Nanobody design against a bacterial transcriptional regulator

The site on this target, a transcriptional regulator from Pseudomonadota, posed a problem of mixed chemistry. Leucines and a phenylalanine lay among charged and polar residues, so a binder had to cover greasy surface while leaving polar groups with water or a hydrogen-bond partner. All structures and binding outcomes here came from computation, not measurement.

Target sequence: MNEDPRTIIGRRLKEAREYLNLSQEEAASFAKISRSAISLIENGQRKLDSVELMNLAKLYQKPIAYFTEENFSVEPNPMAAVLARSLSTLSENDQKELQQFAEFLVMRSKG

Starting nanobody: QVQLVESGGGLVQAGDSLRLSCAASGRTDDVKSMAWFRQAPGKEREFVAAIRLSDGSTYYADSVRGRFTISKDNAKNTVNLRMNSLKSEDTAIYYCAASPLRQLILLVNPELYSYWGQGTQVTVSS

Folding the sequences together gives this model.
Amino acid sequence: MNEDPRTIIGRRLKEAREYLNLSQEEAASFAKISRSAISLIENGQRKLDSVELMNLAKLYQKPIAYFTEENFSVEPNPMAAVLARSLSTLSENDQKELQQFAEFLVMRSKG
Amino acid sequence: QVQLVESGGGLVQAGDSLRLSCAASGRTDDVKSMAWFRQAPGKEREFVAAIRLSDGSTYYADSVRGRFTISKDNAKNTVNLRMNSLKSEDTAIYYCAASPLRQLILLVNPELYSYWGQGTQVTVSS
């Protein structure tokens, strides 16, 4: 039985926030939404739009795919293949956003 | 909503000291930490120093530790950067930034700042 996507994404967001010892209030302030919205998102009870997800992924220093893909892989070669295929199907704006997020991750890894 | 204004930049000689100030105004109640970043020509913006406003805790980039001091004046919502023993490598535009986050180690990442100043030029001649 497949779990609801909102519940899966919400649980991953909660786990990422707690790993960094961030409060819901801090996440809410950064994302410029209410603390109650963070709580509902984490419980799978509120829709999360792409901008909100991008902001939370940025805060938690994880790629968007970490939250949205069932079997997100950390192996470089399989991941490079997935990214290449994803680029061929993404809009130009989404490709730019993906590139910017990837550059953030590279900077974090070197620091 | 929050405006940050830097001042104190200028042209100095290597070995000199300089003091930058950043004044925050507007709705500052969500600002929990403030920081300085710098950007040299052709380089990416680089973390310099951060301060948590509640308790004055500080965190410094290795390249400036021991030479630069970040401090705060809560009465004026002002954060200062005293830069001693300046080197030509310190030449950059210095930016003030503010964040609702308190964990200074995370705040080396410029994407975690919600507000930015316009920058002030610091030039260190040899």

Numbering runs sequentially along each chain, without an antibody scheme, and mutations always refer to the binder. The starting design met the target mainly through CDR3, at binder P100, L101, R102, Q103, E111 and L112. Each step was made on the best design so far.

Step 1 introduced L101->Y + L106->Y, and predicted affinity fell. Binder L101 had rested against target E26 and L59, while L106 had grazed target L20, L22 and Q61. The variant could not be placed reliably on the target, perhaps because one or both rings fitted poorly.

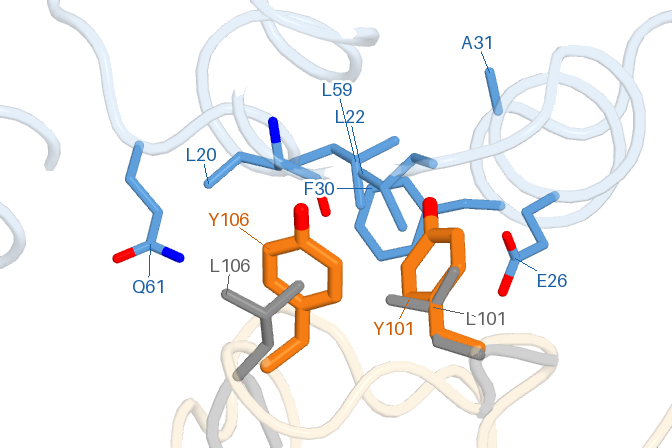
L101->Y + L106->Y overlaid on the earlier pose near target L22, E26 and L59, with old side chains gray, new ones orange and target residues blue. Only one of the repeated predictions is pictured each time, with dashes for its possible hydrogen bonds; a bond that most other predictions lack is treated as absent in the text.

With Y115->R in step 2, the modelled complex appeared less stable than the starting one. Binder Y115 had lightly touched target K32, and the mutant had no dependable pose. Placing a positive charge near that lysine may have caused repulsion.

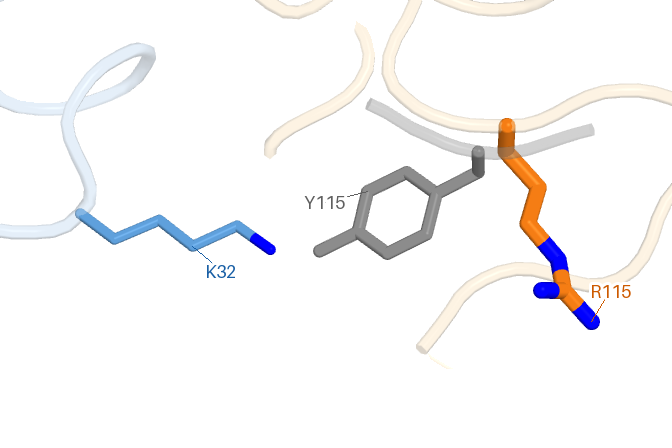
Y115->R beside target K32.

In step 3, R102->G + Q103->W + N109->M was predicted to reduce affinity. Binder R102 had made a backbone hydrogen bond to target E26, Q103 had hydrogen-bonded to the backbone of target L20 and N21, and N109 had brushed target Q61. No clear binding mode remained. Glycine could have loosened the loop and tryptophan lacks glutamine's amide, but neither effect was isolated.

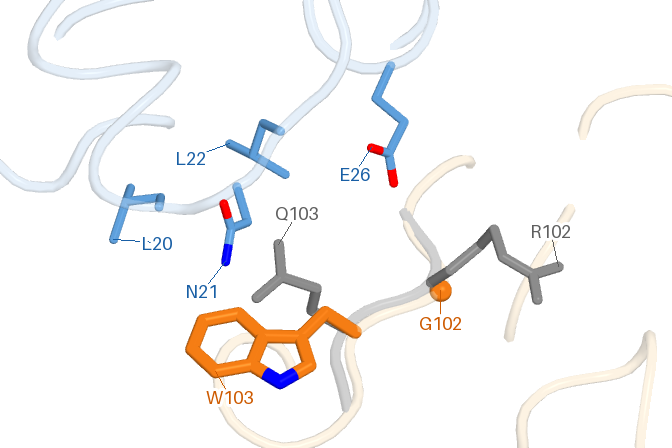
Q103->W + R102->G overlaid on the earlier pose near target L20, N21 and E26.

Given Q103->R alone in step 4, the binder was expected to bind worse. Its placement became uncertain, and the hydrogen bonds to target L20 and N21 could no longer be assigned. Arginine also donates hydrogen bonds, so glutamine's length and neutral amide probably mattered.

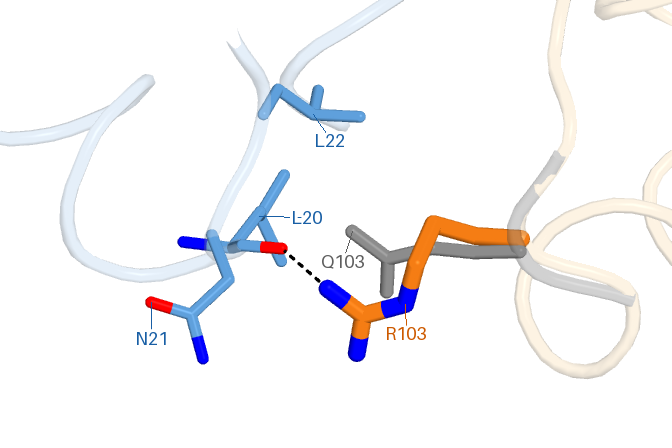
Q103->R near target L20, N21 and L22.

Step 5 tried L101->V + L106->F + E111->D, and predicted binding was diminished. The model settled on no arrangement. Valine and aspartate shortened the side chains that had reached target L59 and K58, respectively, while phenylalanine added bulk near target L22. Any of these could have been responsible.

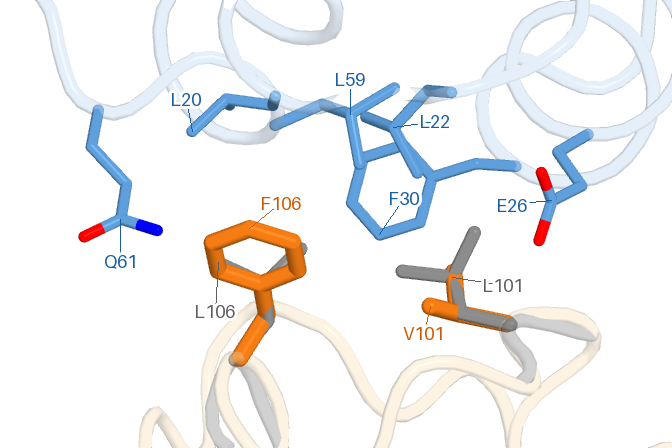
L106->F + L101->V overlaid on the earlier pose near target L22, E26 and L59.

For D30->Q + L106->A in step 6, predicted affinity was compromised. Binder D30, in CDR1, had only skimmed target S29, and L106 was also a marginal contact, yet the pose became unreliable. Such light contacts did not readily explain the loss.

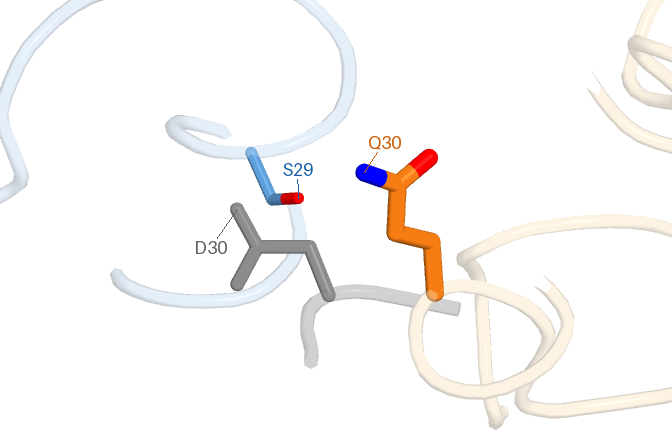
D30->Q beside target S29.

Step 7, R102->N + L106->I + L112->F, gave a predicted loss of affinity. Binder L112 had nestled against target F30 and L59, and the variant had no trustworthy placement. Phenylalanine kept the greasy character but may have had the wrong shape, although the other mutations clouded that reading.

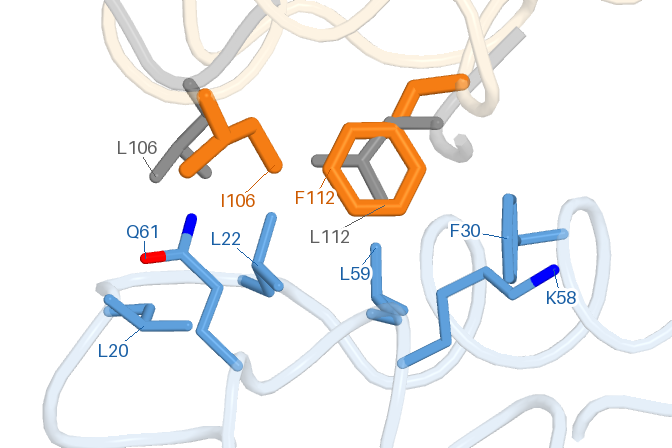
L112->F + L106->I near target L22, F30 and L59.

Carrying L101->M + R102->K + L106->Y in step 8, the computed complex looked less stable than the starting one. The contacts with target E26 and L59 gave way to an unresolved pose. Methionine preserved hydrophobicity and lysine preserved charge, but the tyrosine, shared with step 1, prevented a separate verdict on either.

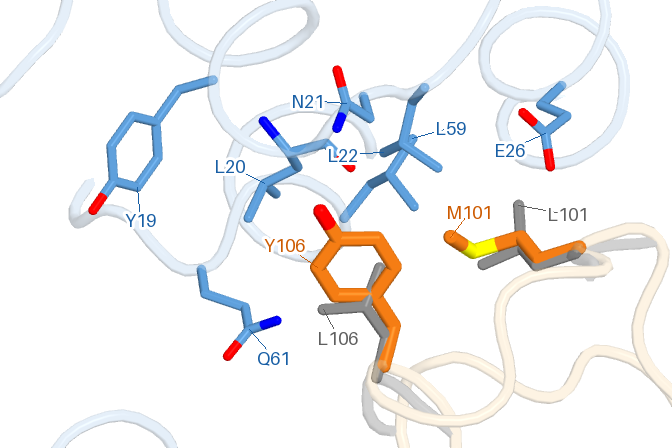
L101->M + L106->Y overlaid on the earlier pose near target L22, E26 and L59.

In step 9, R102->K + L112->K was predicted to weaken binding. No credible pose emerged. Lysine at 112 would have put a charge against target F30 and L59, near target K58, a plausible penalty that could not be separated from the change at 102.

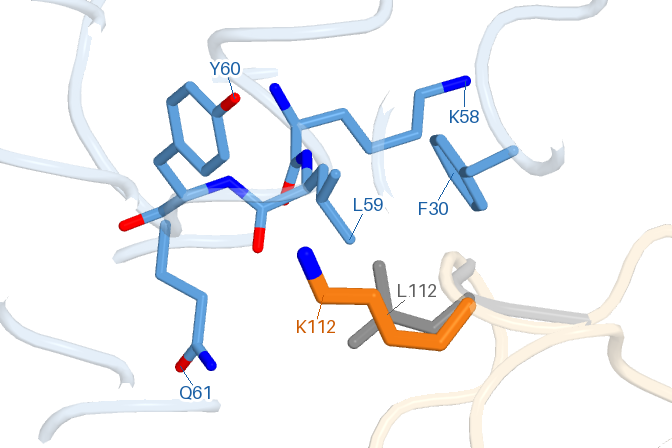
L112->K overlaid on the earlier pose near target F30, K58 and L59.

With L101->F + E111->S in step 10, the model suggested poorer binding. The variant's position on the target was ill defined. Serine gave up the reach and negative charge that had suited target K58, and phenylalanine may have crowded target E26 and L59.

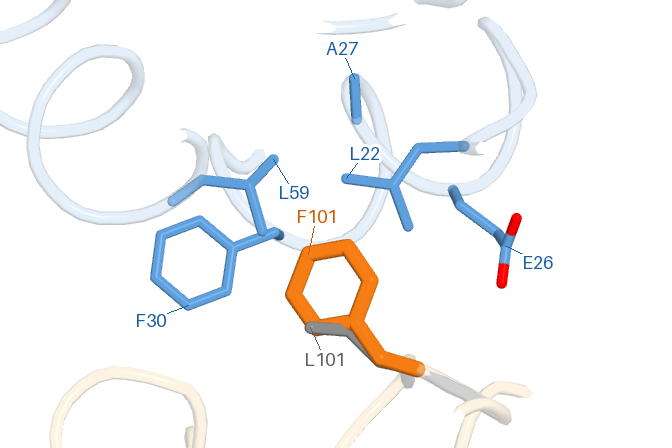
L101->F overlaid on the earlier pose near target E26, F30 and L59.

Step 11 brought L101->H + R102->Y + Q103->Y, and computed binding declined. Three consecutive rings replaced the residues that had met target L20, N21, E26 and L59, and no convincing pose was found. The stretch may have become too bulky, or simply missed its glutamine.

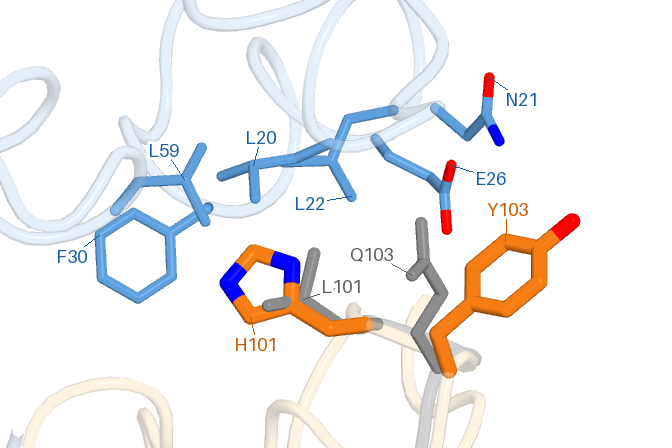
Q103->Y + L101->H overlaid on the earlier pose near target L20, N21, E26 and L59.

For P100->M + L101->Y + Q103->S in step 12, predicted affinity was impaired. Binder P100 had lain against target S29 and F30, and the variant could not be positioned with confidence. Losing proline may have relaxed the loop, and serine was probably too short to stand in for glutamine.

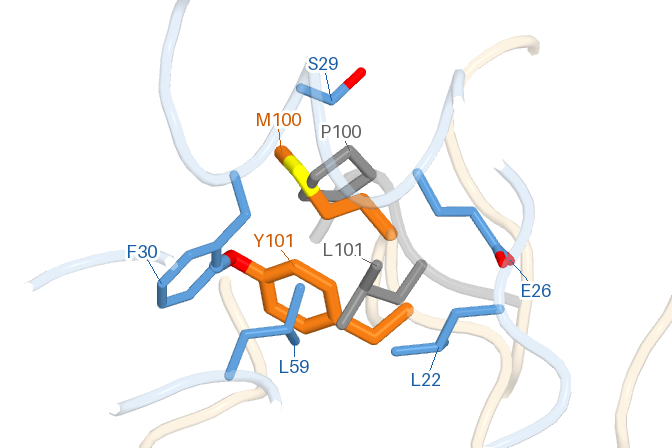
L101->Y + P100->M near target E26, S29, F30 and L59.

Step 13, I105->R, left predicted affinity about the same. Neither side chain made a lasting contact with the target, which probably explained the tolerance for a new charge. The mutation was not kept, and the starting design remained the best so far.

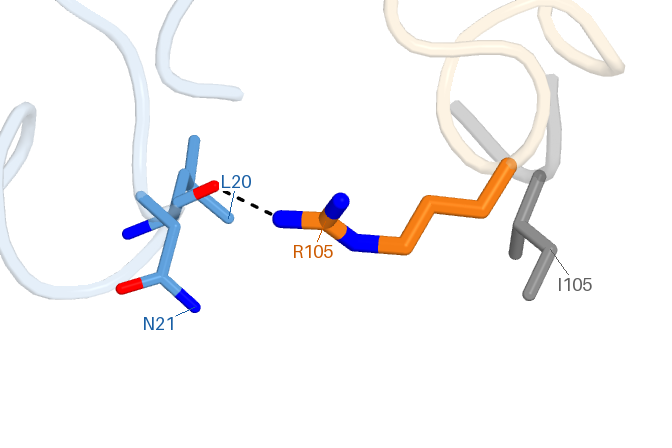
I105->R with target L20 and N21.

With L112->A in step 14, the modelled complex appeared less stable than the starting one. Alanine removed most of the side chain that had covered target F30 and L59, and the pose became uncertain. This single mutation suggested that hydrophobic bulk there helped anchor the binder.

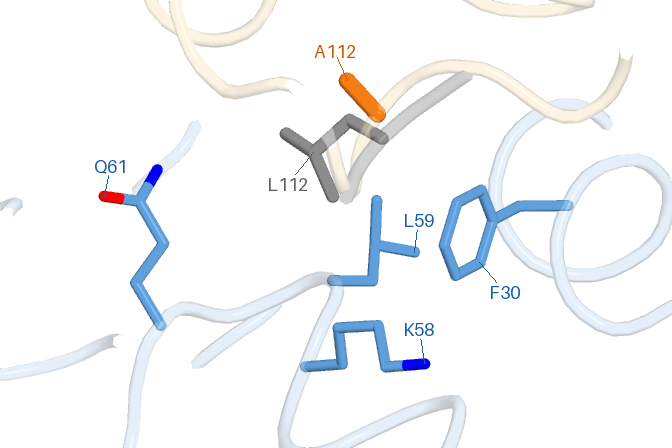
L112->A overlaid on the earlier pose near target F30 and L59.

In step 15, R102->L was predicted to enhance affinity. The backbone hydrogen bond to target E26 survived, and leucine added side-chain contact with the same residue, probably along its nonpolar stem. Elsewhere, binder Y115 gained a hydrogen bond to target K32. A positive charge at 102 was apparently unnecessary despite the neighbouring glutamate. This variant became the best design so far.

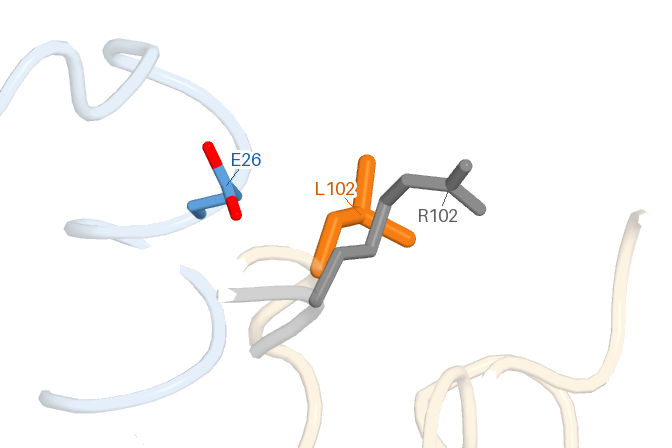
R102->L beside target E26.

Given K32->R + S114->N in step 16, the binder was expected to bind better than the R102->L design. The binder's own K32, in CDR1, had made no persistent contact, whereas arginine hydrogen-bonded to target S29. Binder S114 had only brushed target F30, whereas asparagine hydrogen-bonded to its backbone. Binder D30 also settled against target S29. Extra reach may have helped at either mutated position, and both mutations were carried forward.

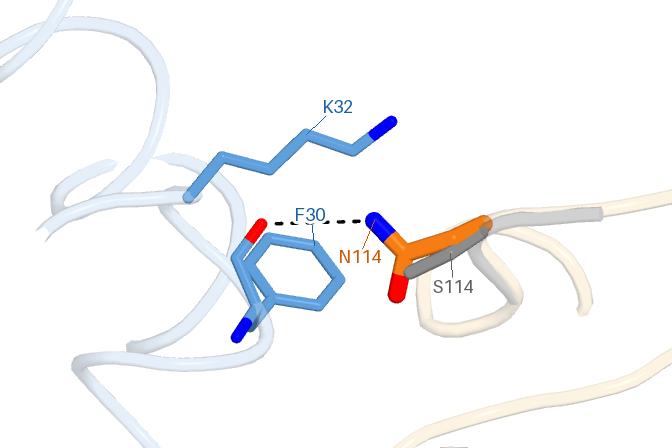
S114->N near target F30 and K32.

Step 17 tried D30->V + L106->I + Y115->F, and predicted binding was greatly diminished relative to step 16. No reliable pose remained. Valine replaced the polar side chain against target S29, isoleucine moved a branch near target L22, and phenylalanine removed the hydroxyl available to target K32. Their shares of the large loss were unknown, and the step 16 design stayed.

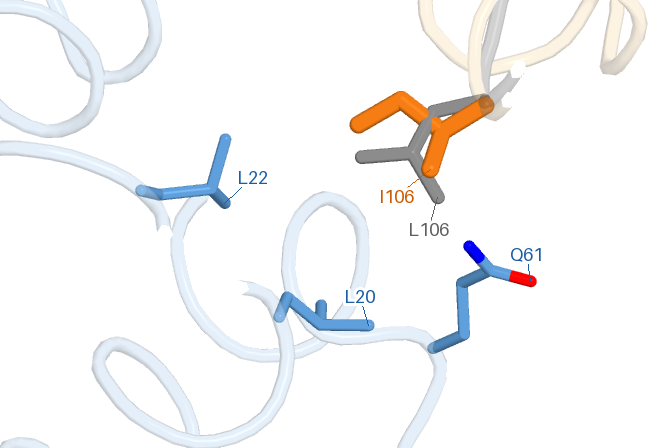
L106->I near target L20, L22 and Q61.

For I105->R + L106->M + Y115->D in step 18, predicted affinity improved over step 16. Flexible methionine made firm contact with target L22, which leucine had only grazed. Binder R105 stayed clear of steady contact, as did D115, so the hydrogen bond to target K32 was lost and seemed dispensable here. The methionine contact was a plausible source of the gain, but no variant isolated it. All three mutations were kept.

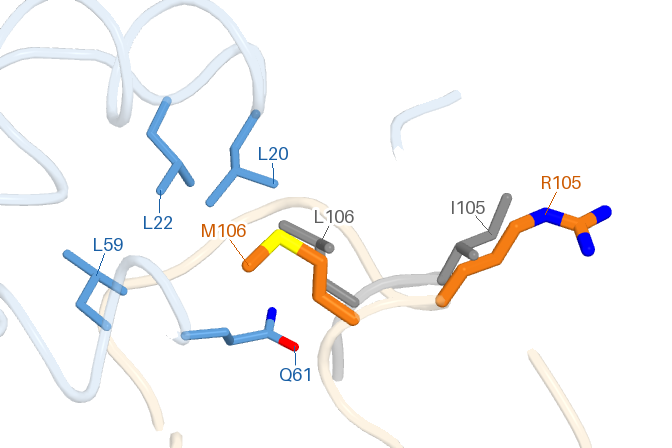
L106->M + I105->R near target L20, L22, L59 and Q61.

The step 18 design was the best overall, carrying K32->R + R102->L + I105->R + L106->M + S114->N + Y115->D. It was predicted to bind far better than the start, with moderate confidence in its interface. The hydrogen bond from binder N114 was no longer among its main contacts.

Final nanobody: QVQLVESGGGLVQAGDSLRLSCAASGRTDDVRSMAWFRQAPGKEREFVAAIRLSDGSTYYADSVRGRFTISKDNAKNTVNLRMNSLKSEDTAIYYCAASPLLQLRMLVNPELYNDWGQGTQVTVSS

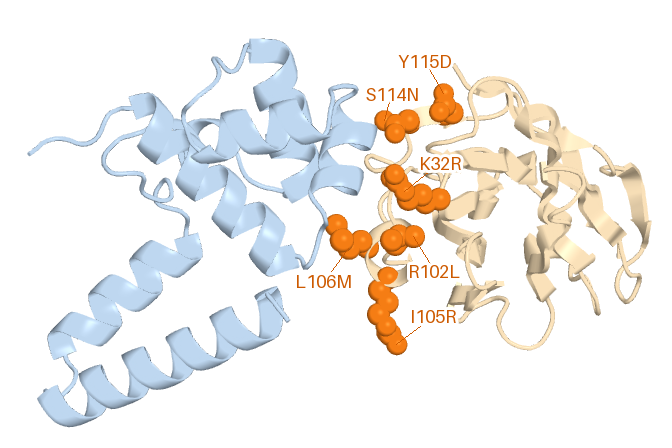
The whole final complex, with the target pale blue, the binder pale orange and side chains that differ from the start as orange spheres.

The predictions favored a largely hydrophobic CDR3 surface edged with hydrogen bonds. Single mutations gave the clearest support to glutamine at binder 103 for the backbone of target L20 and N21, leucine at 112 for target F30 and L59, and leucine at 102 against target E26. Binder P100 against target S29 and F30, L101 against target E26 and L59, and E111 beside target K58 also carried the interface, though they were only ever changed in combination. More tentatively, the models favored methionine at binder 106 for target L22, and aspartate at 30 and arginine at 32 for target S29.

The predictions argued against replacing binder Q103, trimming L112 or putting arginine at 115 near target K32. Aromatic rings at 101 or 106 also appeared only in variants predicted to bind worse, always alongside other mutations.